# Side-chain edits at the interface of a minibinder with a DUF1934 protein

Target, a DUF1934 domain-containing protein from Bacillaceae: MNALHKNVSIELQTMIEEDGAKESNKQKHTGKYYKRNNLDVLTYEETSDDKSVIHNLITIQQNKVSIKRSGNVKMNQQFREGQITENVFYHPHGGIHMETYTETIHYQSNEESGSLTIDYKVKLNGQEERNQEIKLSFKEEESQ

Starting design, a 64-residue minibinder: MSYEDLSPDQRFALEVGRILAEMFRNFLRENPDASEEEIREMLRELGNIFYAMVSYLAPEVLKQ

The site lay mostly on the target's β-strands, with the binder's two helices set against them. Its nonpolar center included target Met75, Phe89, Ile96, Met98 and Leu124. Around this lay an acidic stretch of the target (Glu18, Asp19, Glu23), a histidine-bearing edge (His91, His93), and polar side chains such as Arg69, Gln77 and Arg130. All structures and binding effects described here were computed, and none was measured. Each variant was made from, and compared with, the best design up to that point, called the baseline.

## The start of helix 1 and the end of helix 2

The edit D9E lengthened an acidic side chain in binder helix 1, where Asp9 had rested against target Glu23. In this binder, D9E was predicted to leave binding about the same, and it was not kept. Glu9 made a backbone hydrogen bond to target Glu23 and a hydrogen bond to target Asn25, but its negative charge also lay near that of Glu23. Binder Glu60 meanwhile lost contact with target Glu23 and Ser24. These gains and losses may have cancelled.

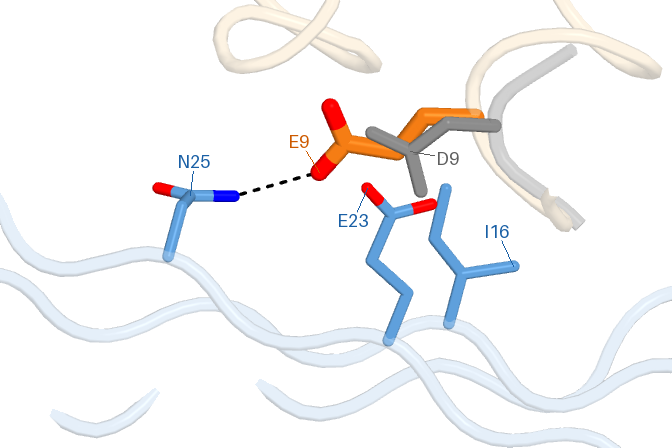
The D9E edit, with the old side chain in gray, the new one in orange, and target Ile16, Glu23 and Asn25 in blue. These views use one predicted model apiece and draw its polar contacts as dashes; a bond that most other predictions lack is treated as absent in the text.

A58Y placed a large aromatic residue in the loop after helix 2, where binder Ala58 had only grazed target Ile16. As a result of A58Y, predicted affinity decreased, and alanine was retained. Tyr58 did pack against Ile16, but contacts shifted across the interface: some formed, while others, including that of binder Glu15 with target Leu124, disappeared. Making room for the ring may have disturbed the seating of the helices.

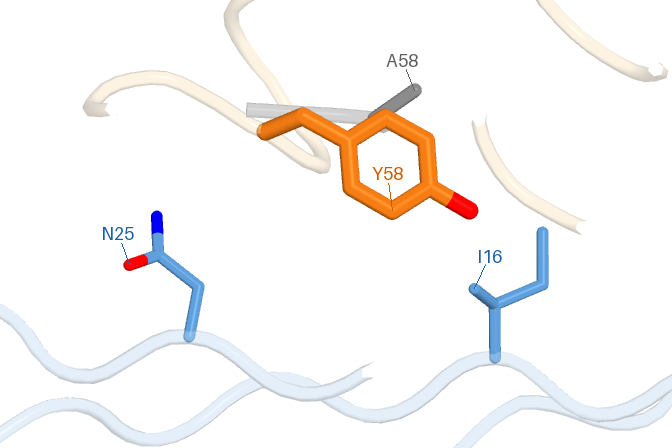
The A58Y edit beside target Ile16 and Asn25.

L57A shortened binder Leu57, which had lain against target Met98 at the end of helix 2. The modelled effect on affinity was detrimental, so the baseline stood. Ala57 no longer reached Met98 and made only marginal contact with target Thr14, Ile16 and Asn25, while neighboring binder Tyr56 lost its packing against target Gln77. A methyl group was probably too small to cover this part of the nonpolar center.

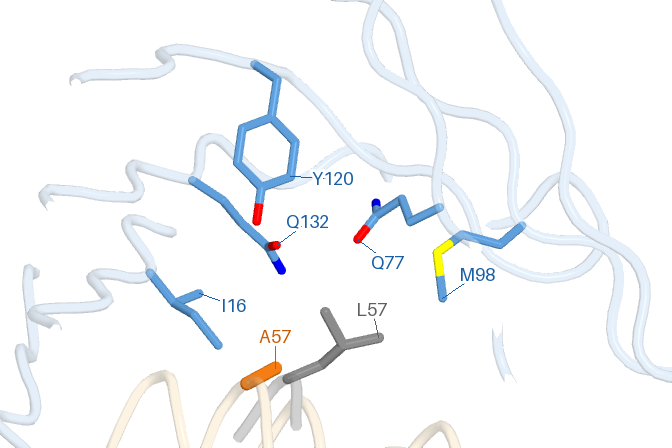
The L57A edit with target Ile16, Gln77, Met98, Tyr120 and Gln132.

## The histidine edge and the acidic stretch

M23H/E30N changed two residues of helix 1. Binder Met23 had covered target Gly94, Gly95 and Ile96, and binder Glu30 had packed against and hydrogen-bonded to target His93. Judged against the baseline, this variant's predicted hold on the target was looser, and neither edit was kept. His23 formed a hydrogen bond to the Gly95 backbone but left Ile96, and Asn30 found no stable partner. The bond from binder Asn26 to the His93 backbone was also lost. Either reduced nonpolar cover or a weaker grip on His93 could have been responsible, since the edits were not tested separately.

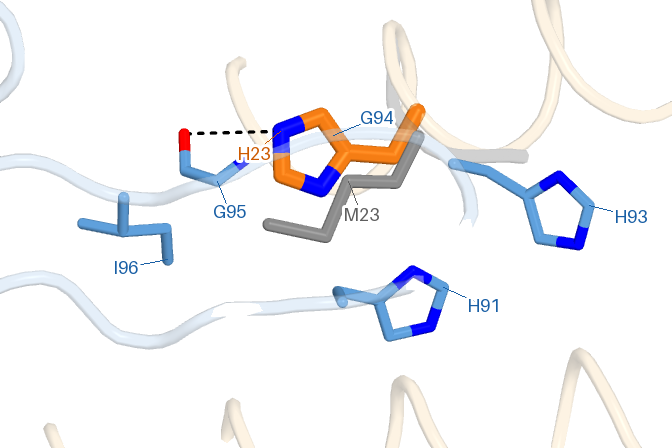
The M23H edit with target His91, His93, Gly94, Gly95 and Ile96.

F27L replaced the ring of binder Phe27, which had leaned on target His93 from helix 1, with a branched aliphatic group. In this binder, the edit was predicted to reduce binding and was discarded. Leu27 touched both target His91 and His93, but binder Met42 lost its contact with those histidines. The phenyl ring may have been a better partner for the flat imidazole, or may have helped to position Met42.

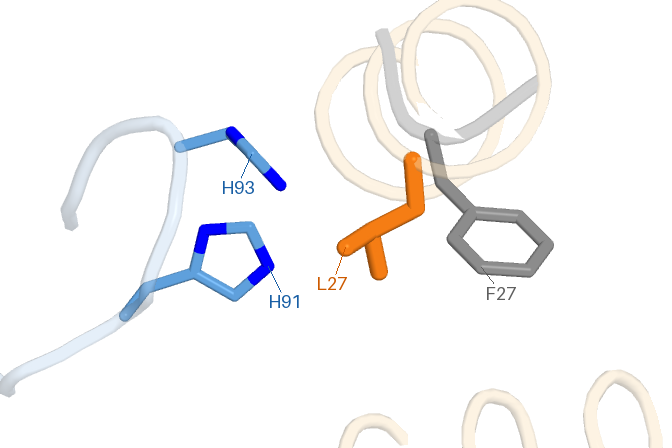
The F27L edit next to target His91 and His93.

R11Q removed a positive charge from helix 1, where binder Arg11 had formed salt bridges with target Glu18 and Asp19. As a result, computed affinity fell, and arginine stayed. Gln11 only brushed target Glu18 and Arg130, and binder Glu15 came away from target Leu124. The likely cause was the loss of charge pairing with the acidic stretch, which a shorter, neutral amide could not supply.

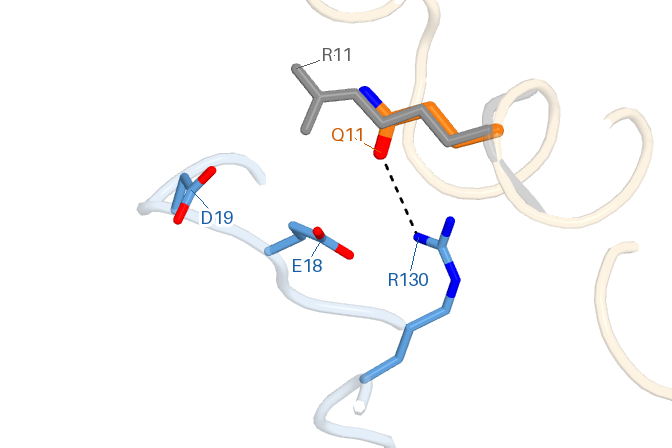
The R11Q edit with target Glu18, Asp19 and Arg130.

N31Y enlarged binder Asn31, a residue in the loop between the helices that had scarcely reached target His93. No clear effect on affinity was predicted, and the baseline was unchanged. Tyr31 packed against His93 without altering other contacts. That histidine was already attended by binder Asn26, Phe27 and Glu30, so a further ring at the rim may have had little to add.

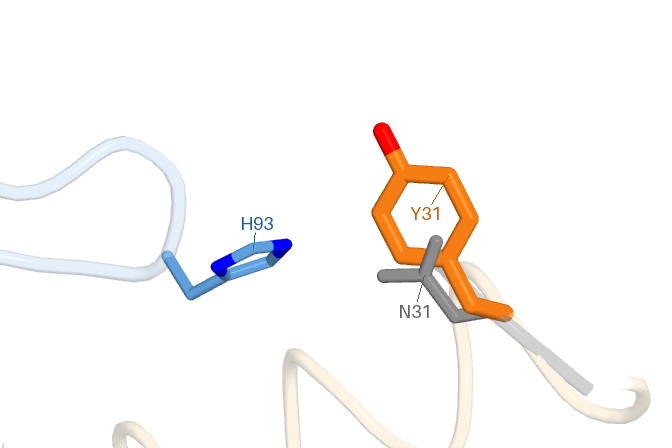
The N31Y edit near target His93.

E45D shortened binder Glu45, a helix 2 residue hydrogen-bonded to target His91, by one methylene. Against the baseline, the variant's modelled hold was neither firmer nor looser, and the edit was not carried forward. Asp45 preserved the hydrogen bond. Nearby, binder Met53 left target Met75 and took over from binder Ile49 on target Phe89. A carboxylate at either length appeared able to serve His91.

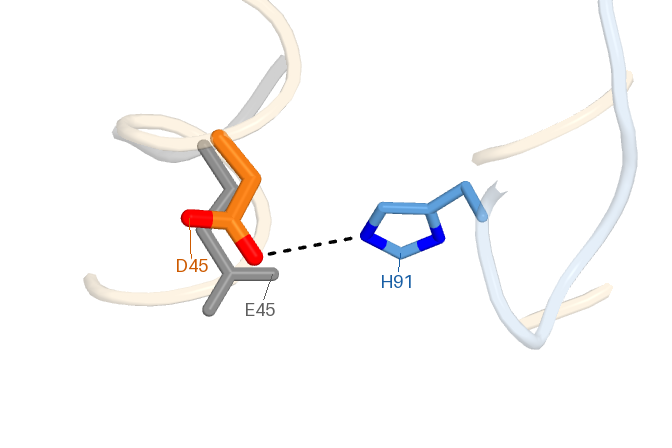
The E45D edit and target His91.

D9F put an aromatic ring in place of binder Asp9, the helix 1 residue beside target Glu23. In this binder, D9F was not expected to alter binding appreciably, so Asp9 remained. Phe9 packed against target Ile16 and made a backbone hydrogen bond to Glu23. Helix 2 gained contacts with target Gln27, Ile54 and Arg69, although binder Tyr56 lost packing on target Gln77. With aspartate, glutamate and phenylalanine faring alike, position 9 seemed to depend little on side-chain identity.

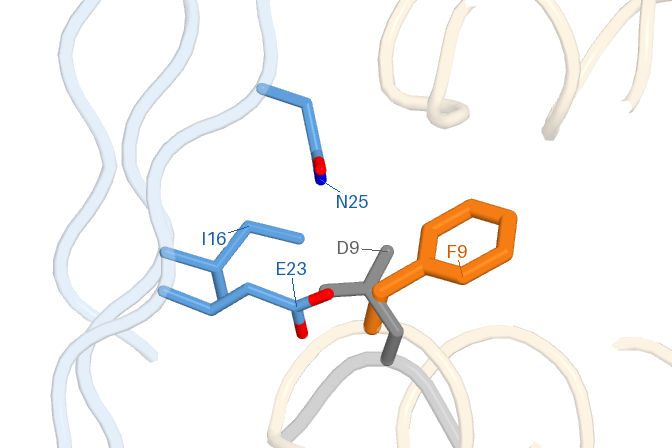
The D9F edit with target Ile16, Glu23 and Asn25.

M42F exchanged flexible binder Met42, which had packed against target His91 and His93 from helix 2, for a rigid ring. Predicted affinity decreased as a result, and methionine was kept. Phe42 touched the same histidines, so its own contacts did not explain the outcome. Among other shifts, binder Arg11 lost its salt bridge to target Glu18, and binder Glu15 approached the like charge of target Glu128. The bulkier residue may have displaced the binder slightly.

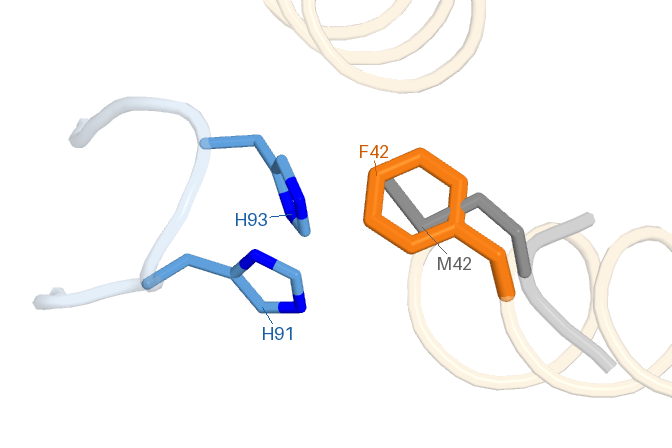
The M42F edit beside target His91 and His93.

## The central strands

F12M/Y56R altered both helices. Binder Phe12 had rested on target Leu124 and Arg130, while binder Tyr56 had packed against target Ile67, Arg69 and Gln77 and hydrogen-bonded to Gln77. The predicted effect on affinity was beneficial, and the variant became the baseline with both edits.

Met12 kept the contacts of the phenylalanine and added target Ile16. Arg56 lay along target Arg69, Met75 and Ile134 and hydrogen-bonded to target Gln77 and Tyr120, and binder Leu57 gained contact with target Leu124. Arginine offers a long aliphatic stem and a tip rich in hydrogen-bond donors, which plausibly suited this mixed surface despite the nearby positive charge of Arg69. Because the edits came together, the gain could not be assigned to either one.

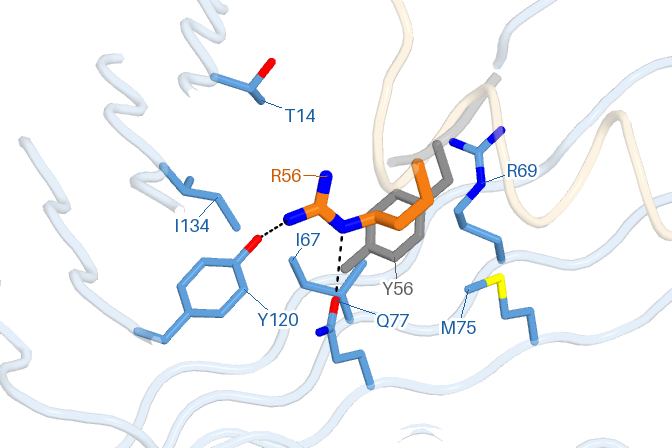
The Y56R edit among target Thr14, Ile67, Arg69, Met75, Gln77, Tyr120 and Ile134.

A52I added nonpolar bulk to helix 2, where binder Ala52 touched only target Val73 in the new baseline. Judged against that baseline, the variant's computed hold was firmer, and A52I was carried forward. Ile52 reached target Arg69, Lys74 and Met75 as well as Val73, with no change in contacts elsewhere. It probably filled space that alanine had left open, without forcing its neighbors to move.

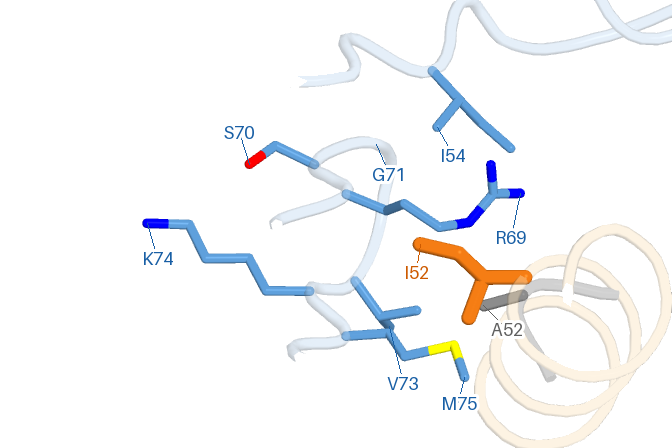
The A52I edit with target Ile54, Arg69, Ser70, Gly71, Val73, Lys74 and Met75.

R56M removed the charged tip of binder Arg56, which had bonded to target Gln77 and Tyr120 while packing against target Arg69, Met75 and Ile134. In this binder, R56M reduced predicted binding, and arginine was retained. Met56 packed against target Ile67, Arg69, Met75 and Gln77 but made no hydrogen bonds, and binder Ile52 lost contact with target Lys74. This suggested that the polar end of Arg56 contributed something that packing alone did not, although it left open how arginine compared with the original tyrosine.

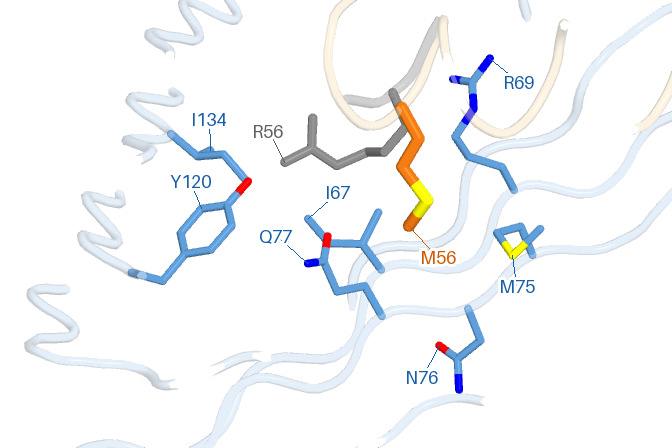
The R56M edit with target Ile67, Arg69, Met75, Asn76, Gln77, Tyr120 and Ile134.

M53F introduced a ring at binder Met53, a helix 2 residue then in contact with target Ile96 and Leu124. As a result of M53F, modelled affinity increased, and the edit joined the baseline. Phe53 gave up Leu124 and settled among target Met75, Phe89 and Ile96. A broad, rigid side chain likely fitted this nonpolar patch well, with Phe89 providing an aromatic partner. The same exchange had been unfavorable at binder position 42, so its value appeared to depend on the surroundings.

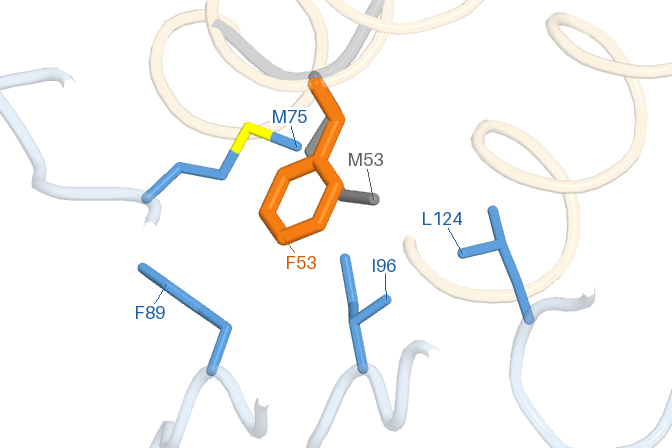
The M53F edit with target Met75, Phe89, Ile96 and Leu124.

L57H placed a polar ring at the end of helix 2. By this stage binder Leu57 packed against target Met75, Met98 and Leu124 and made a backbone hydrogen bond to target Gln132. The computed effect on affinity was detrimental, and leucine stayed. His57 retained only Met98, and the distant bond between binder Tyr3 and target Arg130 was lost. Together with L57A, this pointed to a need for both size and nonpolar character at position 57.

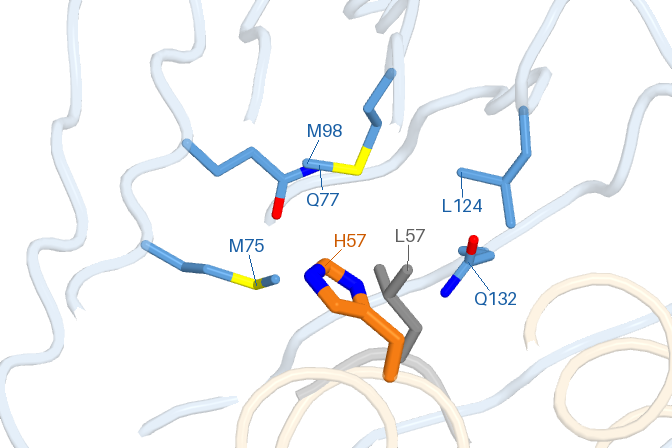
The L57H edit with target Met75, Gln77, Met98, Leu124 and Gln132.

## The flanks of the nonpolar center

M23W/I52F enlarged a residue on each helix. Binder Met23 had spanned target His91 and His93 through Ile96, and binder Ile52 had covered target Arg69 and Val73 through Met75. Relative to the baseline, the variant's predicted hold was looser, and both edits were dropped. Each ring kept the earlier partners, with Trp23 adding target Phe89 and Phe52 adding target Ile54. However, binder Ile19 lost target Ile96, and binder Asn48 lost its packing and hydrogen bond with target Asn72. One or both rings may have propped neighboring residues away from the target, but their effects could not be separated.

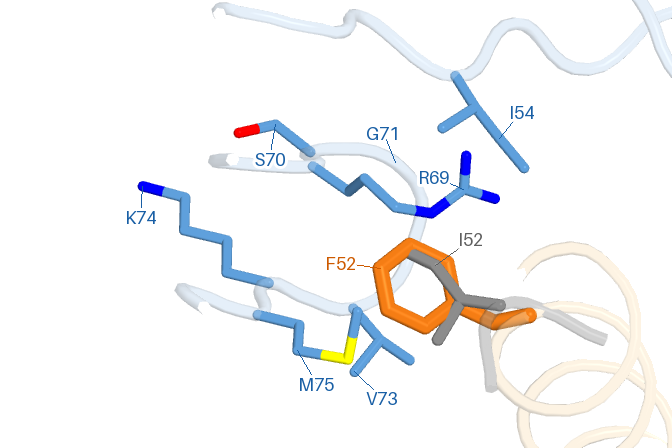
The I52F edit with target Ile54, Arg69, Ser70, Gly71, Val73, Lys74 and Met75.

I19N substituted an amide for binder Ile19, which had packed against target Ile96 and Asn125 from the middle of helix 1. In this binder, I19N was predicted to reduce binding greatly, and it was rejected. Asn19 still touched Ile96 and formed a hydrogen bond to Asn125, while binder Met12 lost target Ile16. The modest contact changes did not by themselves explain so large a drop. Burying an amide beside a nonpolar surface strips it of water, a cost that the new bond probably did not repay.

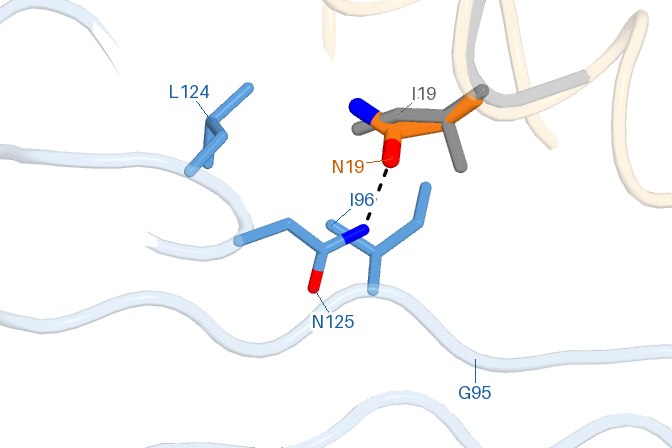
The I19N edit with target Gly95, Ile96, Leu124 and Asn125.

Y51L removed the ring of binder Tyr51, which had lain against target Ser48 and Ile54 from helix 2. Predicted affinity held about level after this edit, and the baseline was left as it was. Leu51 made only glancing contact with target Ser48 and Ser52. Binder Ile52 gained a backbone hydrogen bond to target Arg69, whereas binder Tyr3 lost its bond to target Arg130. The tyrosine's packing may have mattered little, or its loss may have been offset.

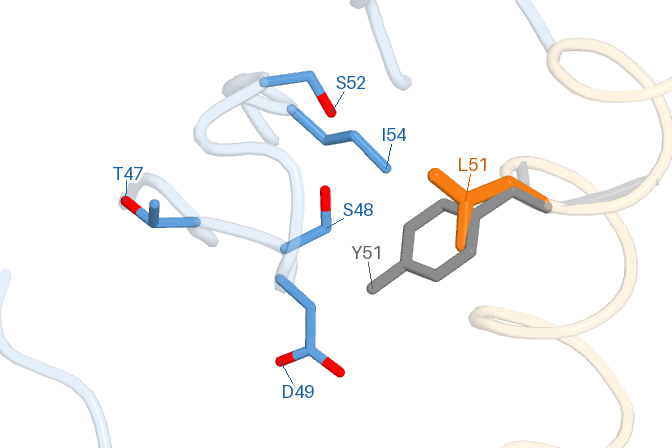
The Y51L edit with target Thr47, Ser48, Asp49, Ser52 and Ile54.

## The interface as a whole

The best design carried F12M/A52I/M53F/Y56R. It was predicted to bind far better than the starting design, and its interface was modelled with confidence.

Final design: MSYEDLSPDQRMALEVGRILAEMFRNFLRENPDASEEEIREMLRELGNIFYIFVSRLAPEVLKQ

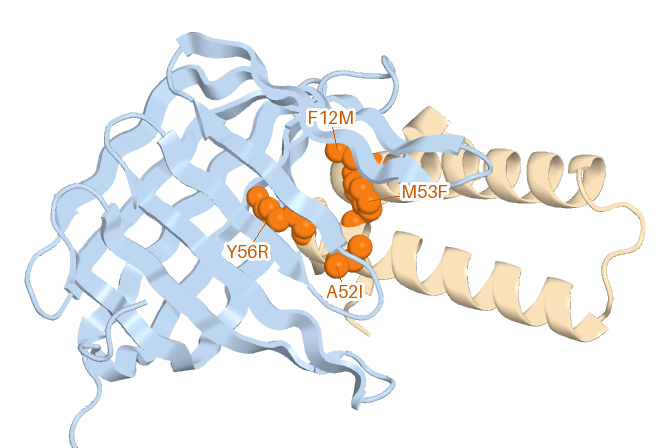
The final complex, with the target in pale blue, the binder in pale orange, and side chains that differ from the start as orange spheres.

The predictions favored a binder that covered the target's nonpolar center with well-fitted hydrophobic side chains. On helix 2, these were isoleucine at position 52 over target Val73 and Met75, phenylalanine at 53 against target Phe89 and Ile96, and leucine at 57 on target Met98 and Leu124. On helix 1, isoleucine at 19 beside target Ile96 was strongly preferred to asparagine. Methionines at binder positions 12 and 23 extended this surface, although neither position was edited alone.

Around the center, the predictions favored specific partners: binder Arg11 for the target's acidic stretch, binder Arg56 over methionine for target Gln77 and Tyr120, and binder Phe27 and Met42 at the histidine edge. Binder positions 9, 31, 45 and 51 tolerated the edits tried but gained nothing clear from them.

The predictions disfavored small or polar replacements in the hydrophobic core, loss of the charge at binder position 11, and aromatic bulk at 42, at 58, or at 23 and 52 together. An added contact or hydrogen bond was not sufficient for a predicted gain; extra bulk was favored where it met nonpolar target surface and left the surrounding contacts largely in place.